A lone tyrosine is the only aromatic residue at this site on a DUF1236 domain-containing protein from Phyllobacteriaceae. It sits in a loop rich in aspartates, on a surface that also offers valines and isoleucines.

The target sequence is: MRLGEEQRTEVRNIFREVHVEPERDINFSVDVGAHVPREVHLHRLPARIVEIVPDYRDDQYFVLPDGRIVIVDAGSLEVVAIIG

The starting design, an 82-residue minibinder, is: QEYRELARRFKTAEAFKNYLIRRYGVSEEEVLELFGEKREIAAIFGMIPASSLEALFRRQPERFMRFIIRRIEERLRRRAAQ

Predicted structure:
């Protein structure tokens, strides 16, 4: 089963509706694989996102000041994905 | 933790593919199909433009392996239930 551009648009809309406050004092490089400091406030993924990609069920996220969504492995505190 | 050990043993997506064929008795075509699904999901979430499967594997080998192995095990369970 192929996931398409409709699913990408749906993902972006879901995060827009949640209204999580962006992290303001990001002082580390945010790249896939980067370590996320413990002081960053992480939030559970919306249930609707987990319905689209169940393998991300235990991940968390935060929002960058520019609006990008950063997905974090809560166990390792590493950046998994950045959604723009 | 078991995926961490696999990631130490298998440094490329190709080596991991050969392991999956041997370990689970699945075909190369099945493995490549699942690798393609992982790439499509990564592209949807903007993780990479997904131009290289090896790059995706090297960035997050444990998560890559977890996704593939869980999907293989699900397929095998369905076959056994039929």
């Amino acid at each position: 089963m192929r996931l398409g551009e409709e699913q990408r648009t749906e993902v972006r809309n879901i995060f827009r509706e949640v209204h999580v406050e962006p992290e303001r004092d990001i002082n580390f490089s945010v790249d896939v694989g980067a370590h996320v400091p413990r002081e960053v406030h992480l939030h559970r993924l919306p249930a609707r996102i987990v319905e689209i990609v169940p393998d991300y069920r235990d991940d968390q996220y935060f929002v960058l000041p520019d609006g990008r969504i950063v997905i974090v492995d809560a166990g390792s505190l590493e950046v998994v994905a950045i959604i723009g | 933790q078991e995926y961490r050990e696999l990631a130490r043993r298998f440094k490329t997506a190709e080596a991991f593919k050969n392991y999956l064929i041997r370990r689970y008795g699945v075909s190369e075509e099945e493995v490549l199909e699942l690798f393609g699904e992982k790439r499509e999901i990564a592209a949807i979430f903007g993780m990479i433009p997904a131009s290289s499967l090896e790059a995706l594997f090297r960035r997050q080998p444990e998560r890559f392996m977890r996704f593939i192995i869980r999907r293989i095990e699900e397929r095998l369970r369905r076959r056994a239930a039929q």

All structures here are computed, as are the binding effects drawn from them, and none has been checked by experiment.

What happens when I44K and F45Y make the binder's third helix more polar?

Result: The mutant is predicted to bind worse. Neither it nor the starting design docks convincingly, so contacts cannot tell us why.

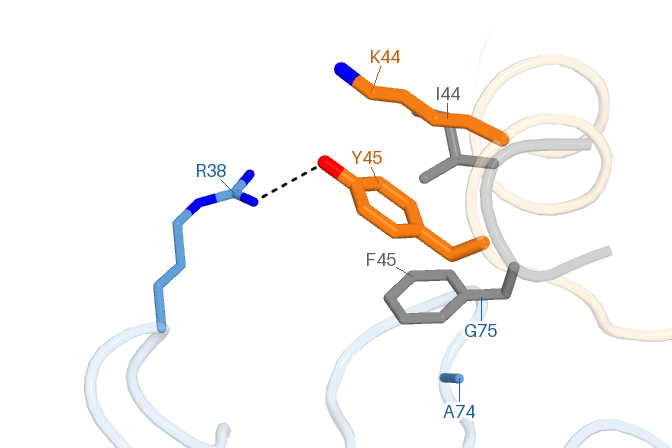
Binder mutations I44K and F45Y, with the old binder overlaid on the new pose, old side chains in gray, new ones in orange, and target R38, A74 and G75 in blue. These views use one predicted model apiece and draw its polar contacts as dashes; the text follows the consensus of the predictions, so the two can differ.

How does the same helix respond to losing two negative charges through E37G and E40R?

Result: Computed binding goes down. The binder's placement remains uncertain.

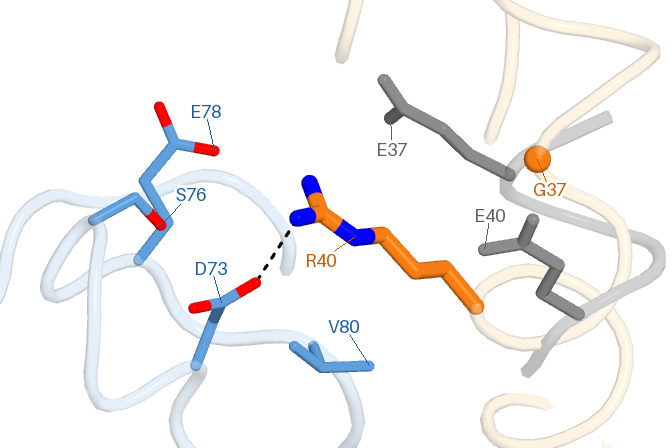
E37G and E40R near target D73, S76, E78 and V80, with the old binder overlaid.

What about E40S, together with G46P in the loop after that helix?

Result: The pair is predicted to be harmful. Proline restricts the backbone far more than glycine, but there is no reliable complex in which to judge that.

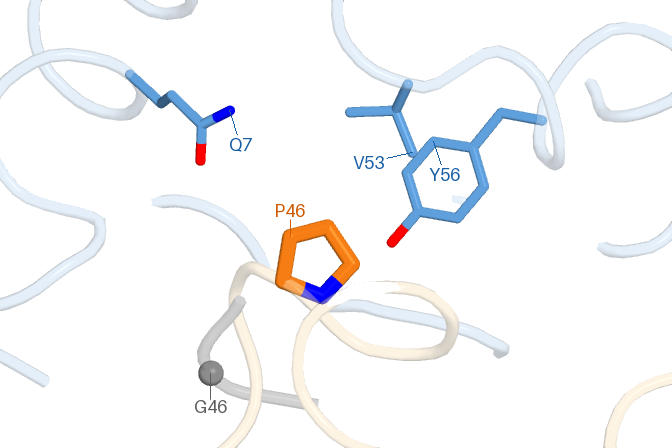
G46P near target Q7, V53 and Y56, with the old binder overlaid.

What comes of hydrophobic bulk from F45W, R59W in the fourth helix and Q60L just beyond it?

Result: This mutant is also predicted to bind worse than the start, again without a dependable binding mode.

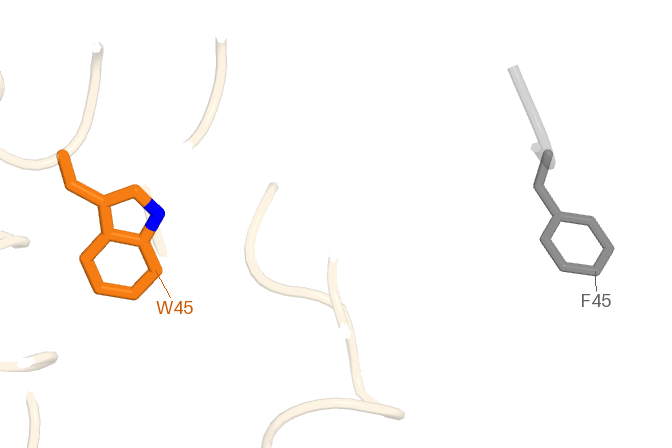
F45W with the old binder overlaid and no target residue close enough to draw.

How do acidic substitutions in the third helix, E40D and I44E, fare alongside Q60S?

Result: They are predicted to destabilize the complex, whose geometry is still too doubtful to interpret.

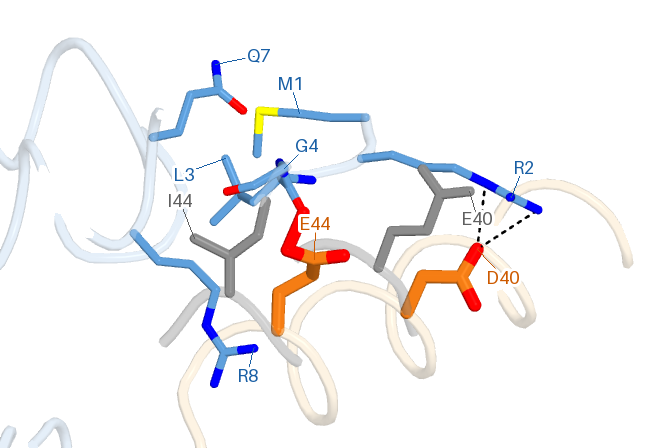
E40D and I44E near target M1, R2, L3, G4, Q7 and R8.

What if I44E and F45K put opposite charges side by side?

Result: Computed binding falls, with no trustworthy contacts to explain it. The starting sequence remains the best design so far.

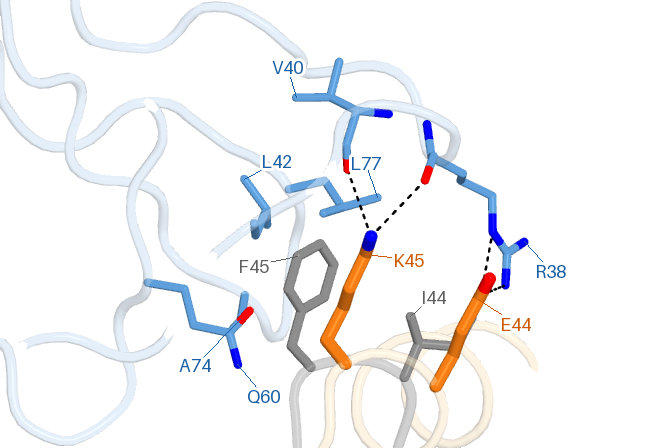
I44E and F45K near target R38, V40, L42 and L77, with the old binder overlaid.

What does F45M do alone, exchanging a rigid ring for a flexible hydrophobic chain?

Result: The modelled interface improves, and the mutation is kept. The binder now takes a definite position, with M45 against target V53, Y56, I71 and I83. Methionine may adapt to this nonpolar patch more easily than an aromatic ring, without the charge that lysine brings.

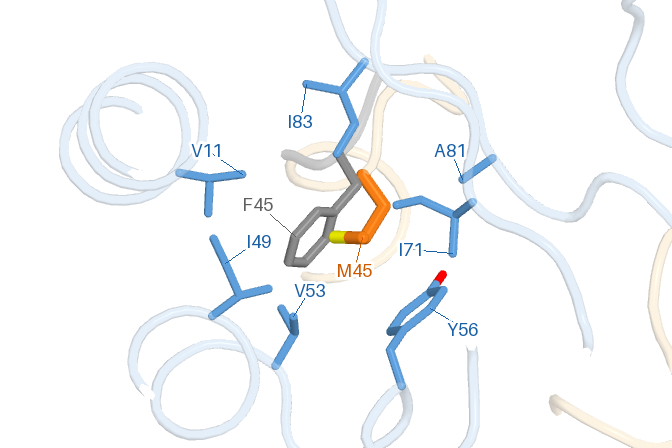
F45M among target V11, I49, V53, Y56, I71 and I83.

With M45 in place, what follows from shrinking one third-helix residue and enlarging another, through I41A and A43Y?

Result: The mutant is predicted to bind far better, and both mutations carry forward. Where A43 only grazed target R8, Y43 lies against G4, E5 and R8, with a backbone hydrogen bond to R8. A41 gives up most of the contact that I41 had with target Y56.

Binder E40 and M47 also gain hydrogen bonds to target G4 and R8, respectively, and M45 trades target I83 for I49. The helix may be seated better, though neither mutation can be credited alone.

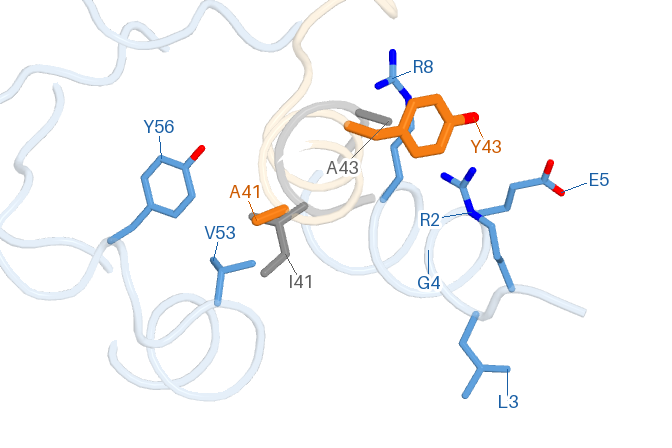
I41A and A43Y with target G4, E5, R8, V53 and Y56.

What if M45F restores the ring while Q60S shortens a loop side chain?

Result: Computed binding drops sharply. F45 keeps methionine's partners and adds target I83, but S60 loses glutamine's hydrogen bond to the target V79 backbone, and binder M47 loses its bond to R8. The ring may disturb the surrounding fit, although Q60S could also be responsible.

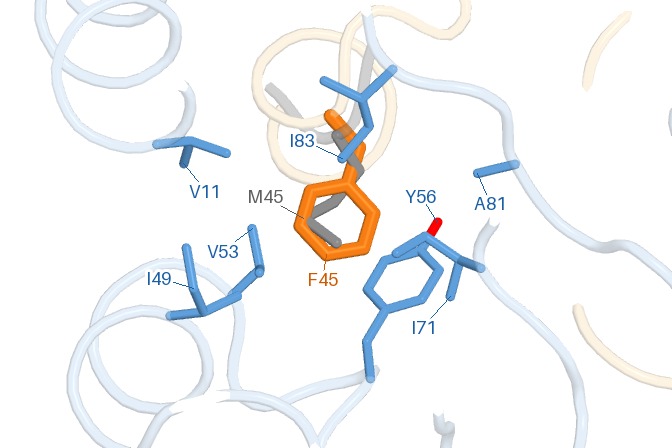
M45F among target I49, V53, Y56, I71 and I83.

What is the effect of serines at the binder's N-terminus and in its fourth helix, Q1S and L56S?

Result: They are predicted to be helpful and join the best design so far. Neither position touches the target consistently, before or after. Binder M47 gains contact with target V32, so any benefit is probably indirect.

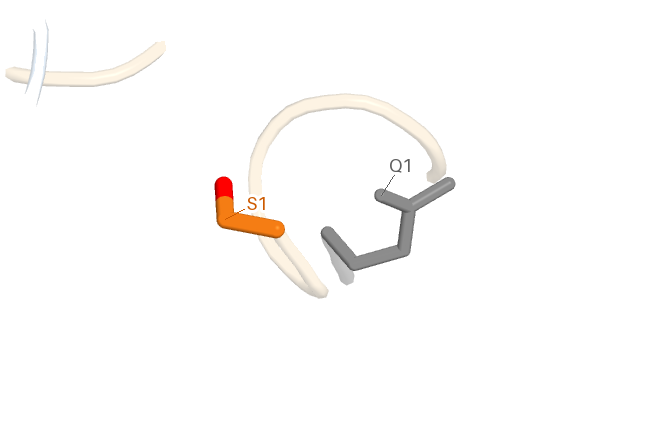
Q1S, with no target residue close enough to draw.

How about L20V in the second helix and I48P in the loop after the third?

Result: The pair is predicted to be harmless but offers no clear gain, so it is set aside. Neither the old nor the new residues have lasting target contacts.

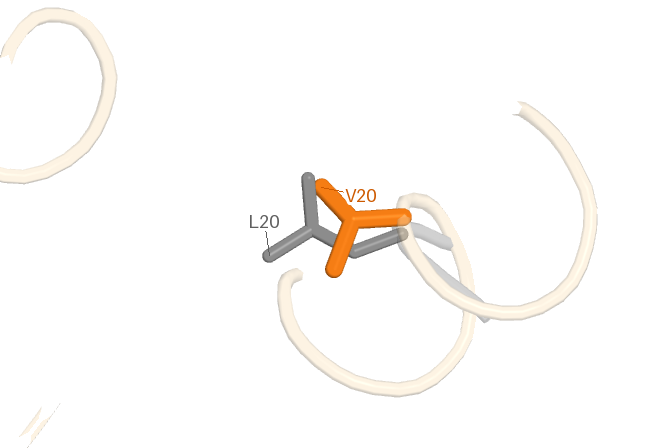
L20V, with no target residue nearby.

What happens in the third helix when Y43F removes a hydroxyl and I44T adds one?

Result: Computed binding is about the same, and neither is adopted. F43 loses the hydrogen bond to target E5 but still rests on E5 and R8. T44 keeps target Q7 and V53 while losing G4, and binder E40 loses its bond to G4. This suggests that the ring at 43 matters more than its hydroxyl.

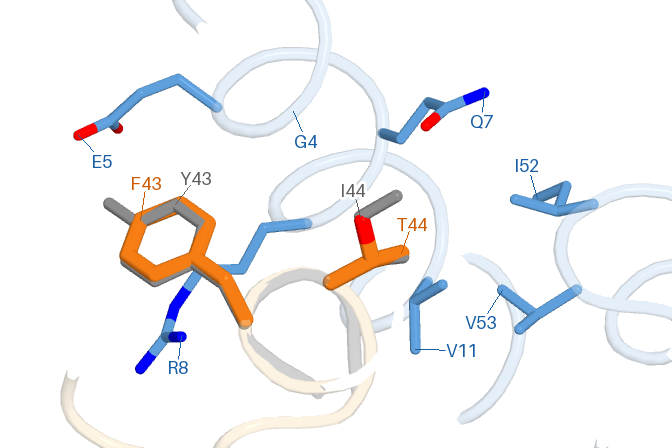
Y43F and I44T with target G4, E5, Q7, R8 and V53.

What comes of replacing two fifth-helix arginines through R63K and R66A?

Result: The modelled interface deteriorates greatly. R63 formed salt bridges with target D59 and D73 and leaned on V80, while R66 also paired with D73. K63 retains only D59, and A66 has no steady partner. Arginine's broad charged group probably spans these aspartates better than lysine, and new contacts elsewhere do not make up for the combined loss.

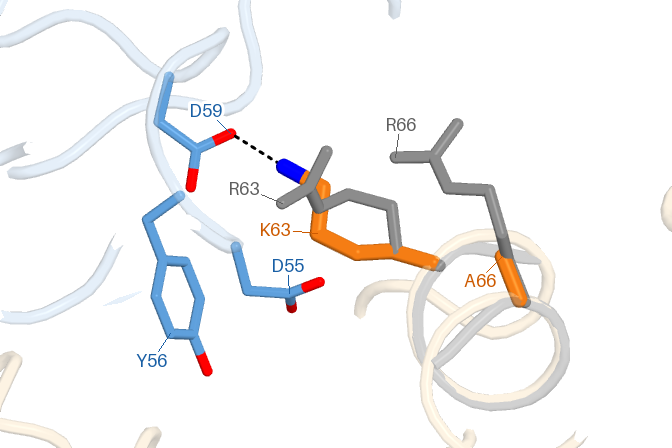
R63K and R66A with target D55, Y56 and D59, the old binder overlaid.

What if two aromatic residues turn polar, through Y43D and, in the fifth helix, F67N?

Result: The mutant is predicted to bind worse. D43 gains a salt bridge to target R8 but gives up the ring's packing and the bond to E5. N67 touches target D55, as F67 did. Binder E40 and M47 also lose hydrogen bonds, so the new charge pair seems insufficient compensation.

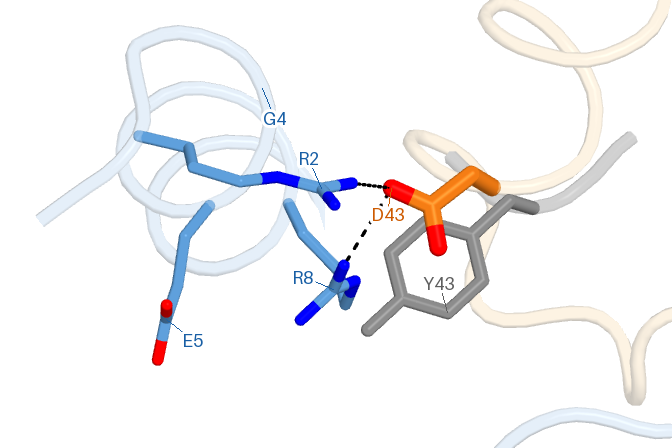
Y43D with target R2, G4, E5 and R8.

How does L20V fare when combined with E40N in the third helix and L53P in the fourth?

Result: Together they are predicted to stabilize the complex, and all are kept. N40 preserves glutamate's hydrogen bond to the target G4 backbone while its packing shifts from G4 to L3, which binder P49 now also meets. Positions 20 and 53 stay out of steady contact, but may contribute indirectly.

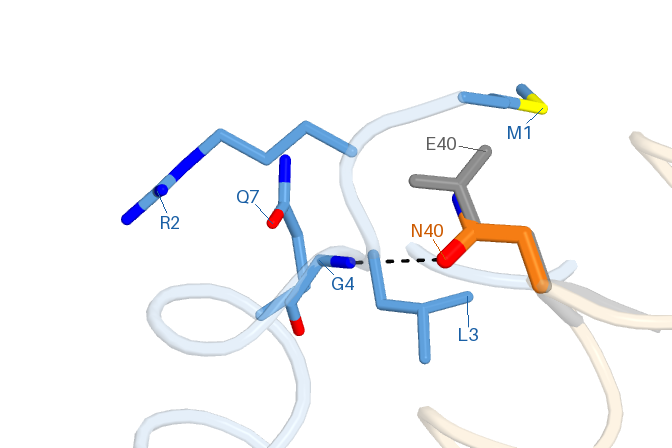
E40N with target M1, R2, L3, G4 and Q7.

What follows when N40A trims that asparagine and S56L returns leucine to the fourth helix?

Result: Computed binding goes down steeply. A40 loses the bond to target G4 and only brushes L3. Binder P49 also leaves L3, and binder R71 loses its salt bridge to target D55. Binder position 56 still has no lasting contact, though its share of the loss is unknown.

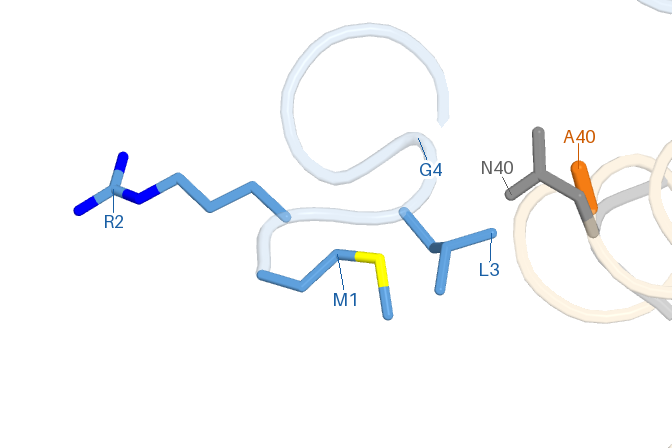
N40A with target M1, R2, L3 and G4.

How does the third helix respond to the smaller residues of A41G and Y43H?

Result: The pair is predicted to be very harmful. H43 hydrogen-bonds to target E5 and R8 but lacks tyrosine's packing against L3, G4 and E5. Binder N40 loses its hold on L3 and G4, and M45 loses target V11. G41, like alanine, scarcely meets target V53 and Y56, but glycine may loosen the helix.

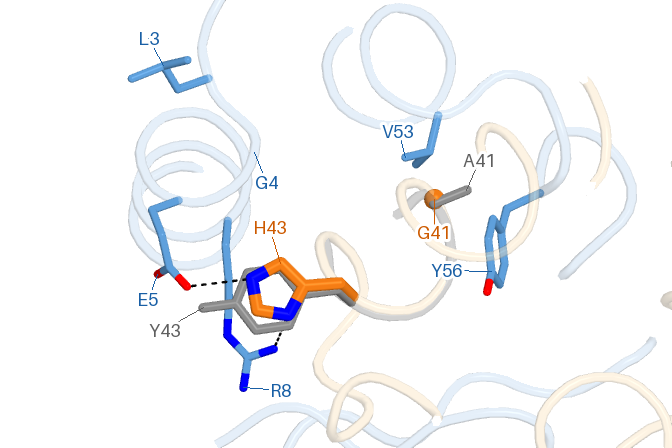
A41G and Y43H with target L3, G4, E5, R8, V53 and Y56.

The best design overall carries Q1S, L20V, E40N, I41A, A43Y, F45M, L53P and L56S. It has a confidently modelled interface and is predicted to bind far better than the start.

Its sequence is: SEYRELARRFKTAEAFKNYVIRRYGVSEEEVLELFGEKRNAAYIMGMIPASSPEASFRRQPERFMRFIIRRIEERLRRRAAQ

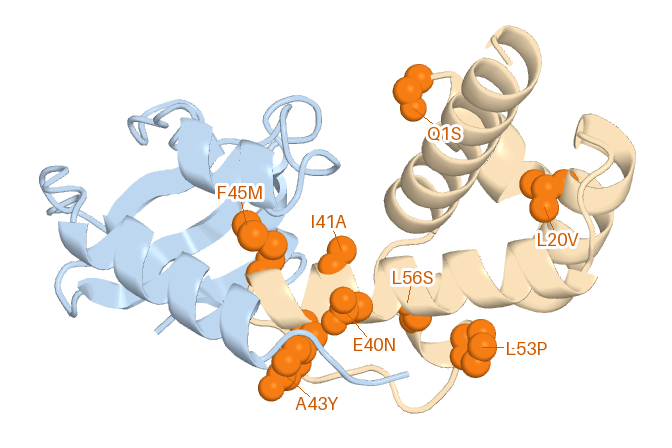
The final complex, with the target in pale blue, the binder in pale orange and side chains that differ from the start as orange spheres.

The predictions favor a flexible hydrophobic residue at binder position 45, where methionine fits against target V11, I49, V53, Y56 and I71. Only that preference rests on a single mutation. The combined mutations point to tyrosine or phenylalanine at 43 lying across target E5 and R8, alanine at 41, and asparagine at 40 reaching target L3 and G4. Binder I44 adds packing against target Q7 and V53, and Q60 bonds to the target backbone at V80.

For the acidic loop, the models favor arginines at binder positions 63 and 66 facing target D59 and D73, with R70 and R71 pairing with D58 and D55. They argue against replacing R63 and R66 together, and against the tested combinations that put a ring or charge at 45, aspartate or histidine at 43, glycine at 41 or alanine at 40.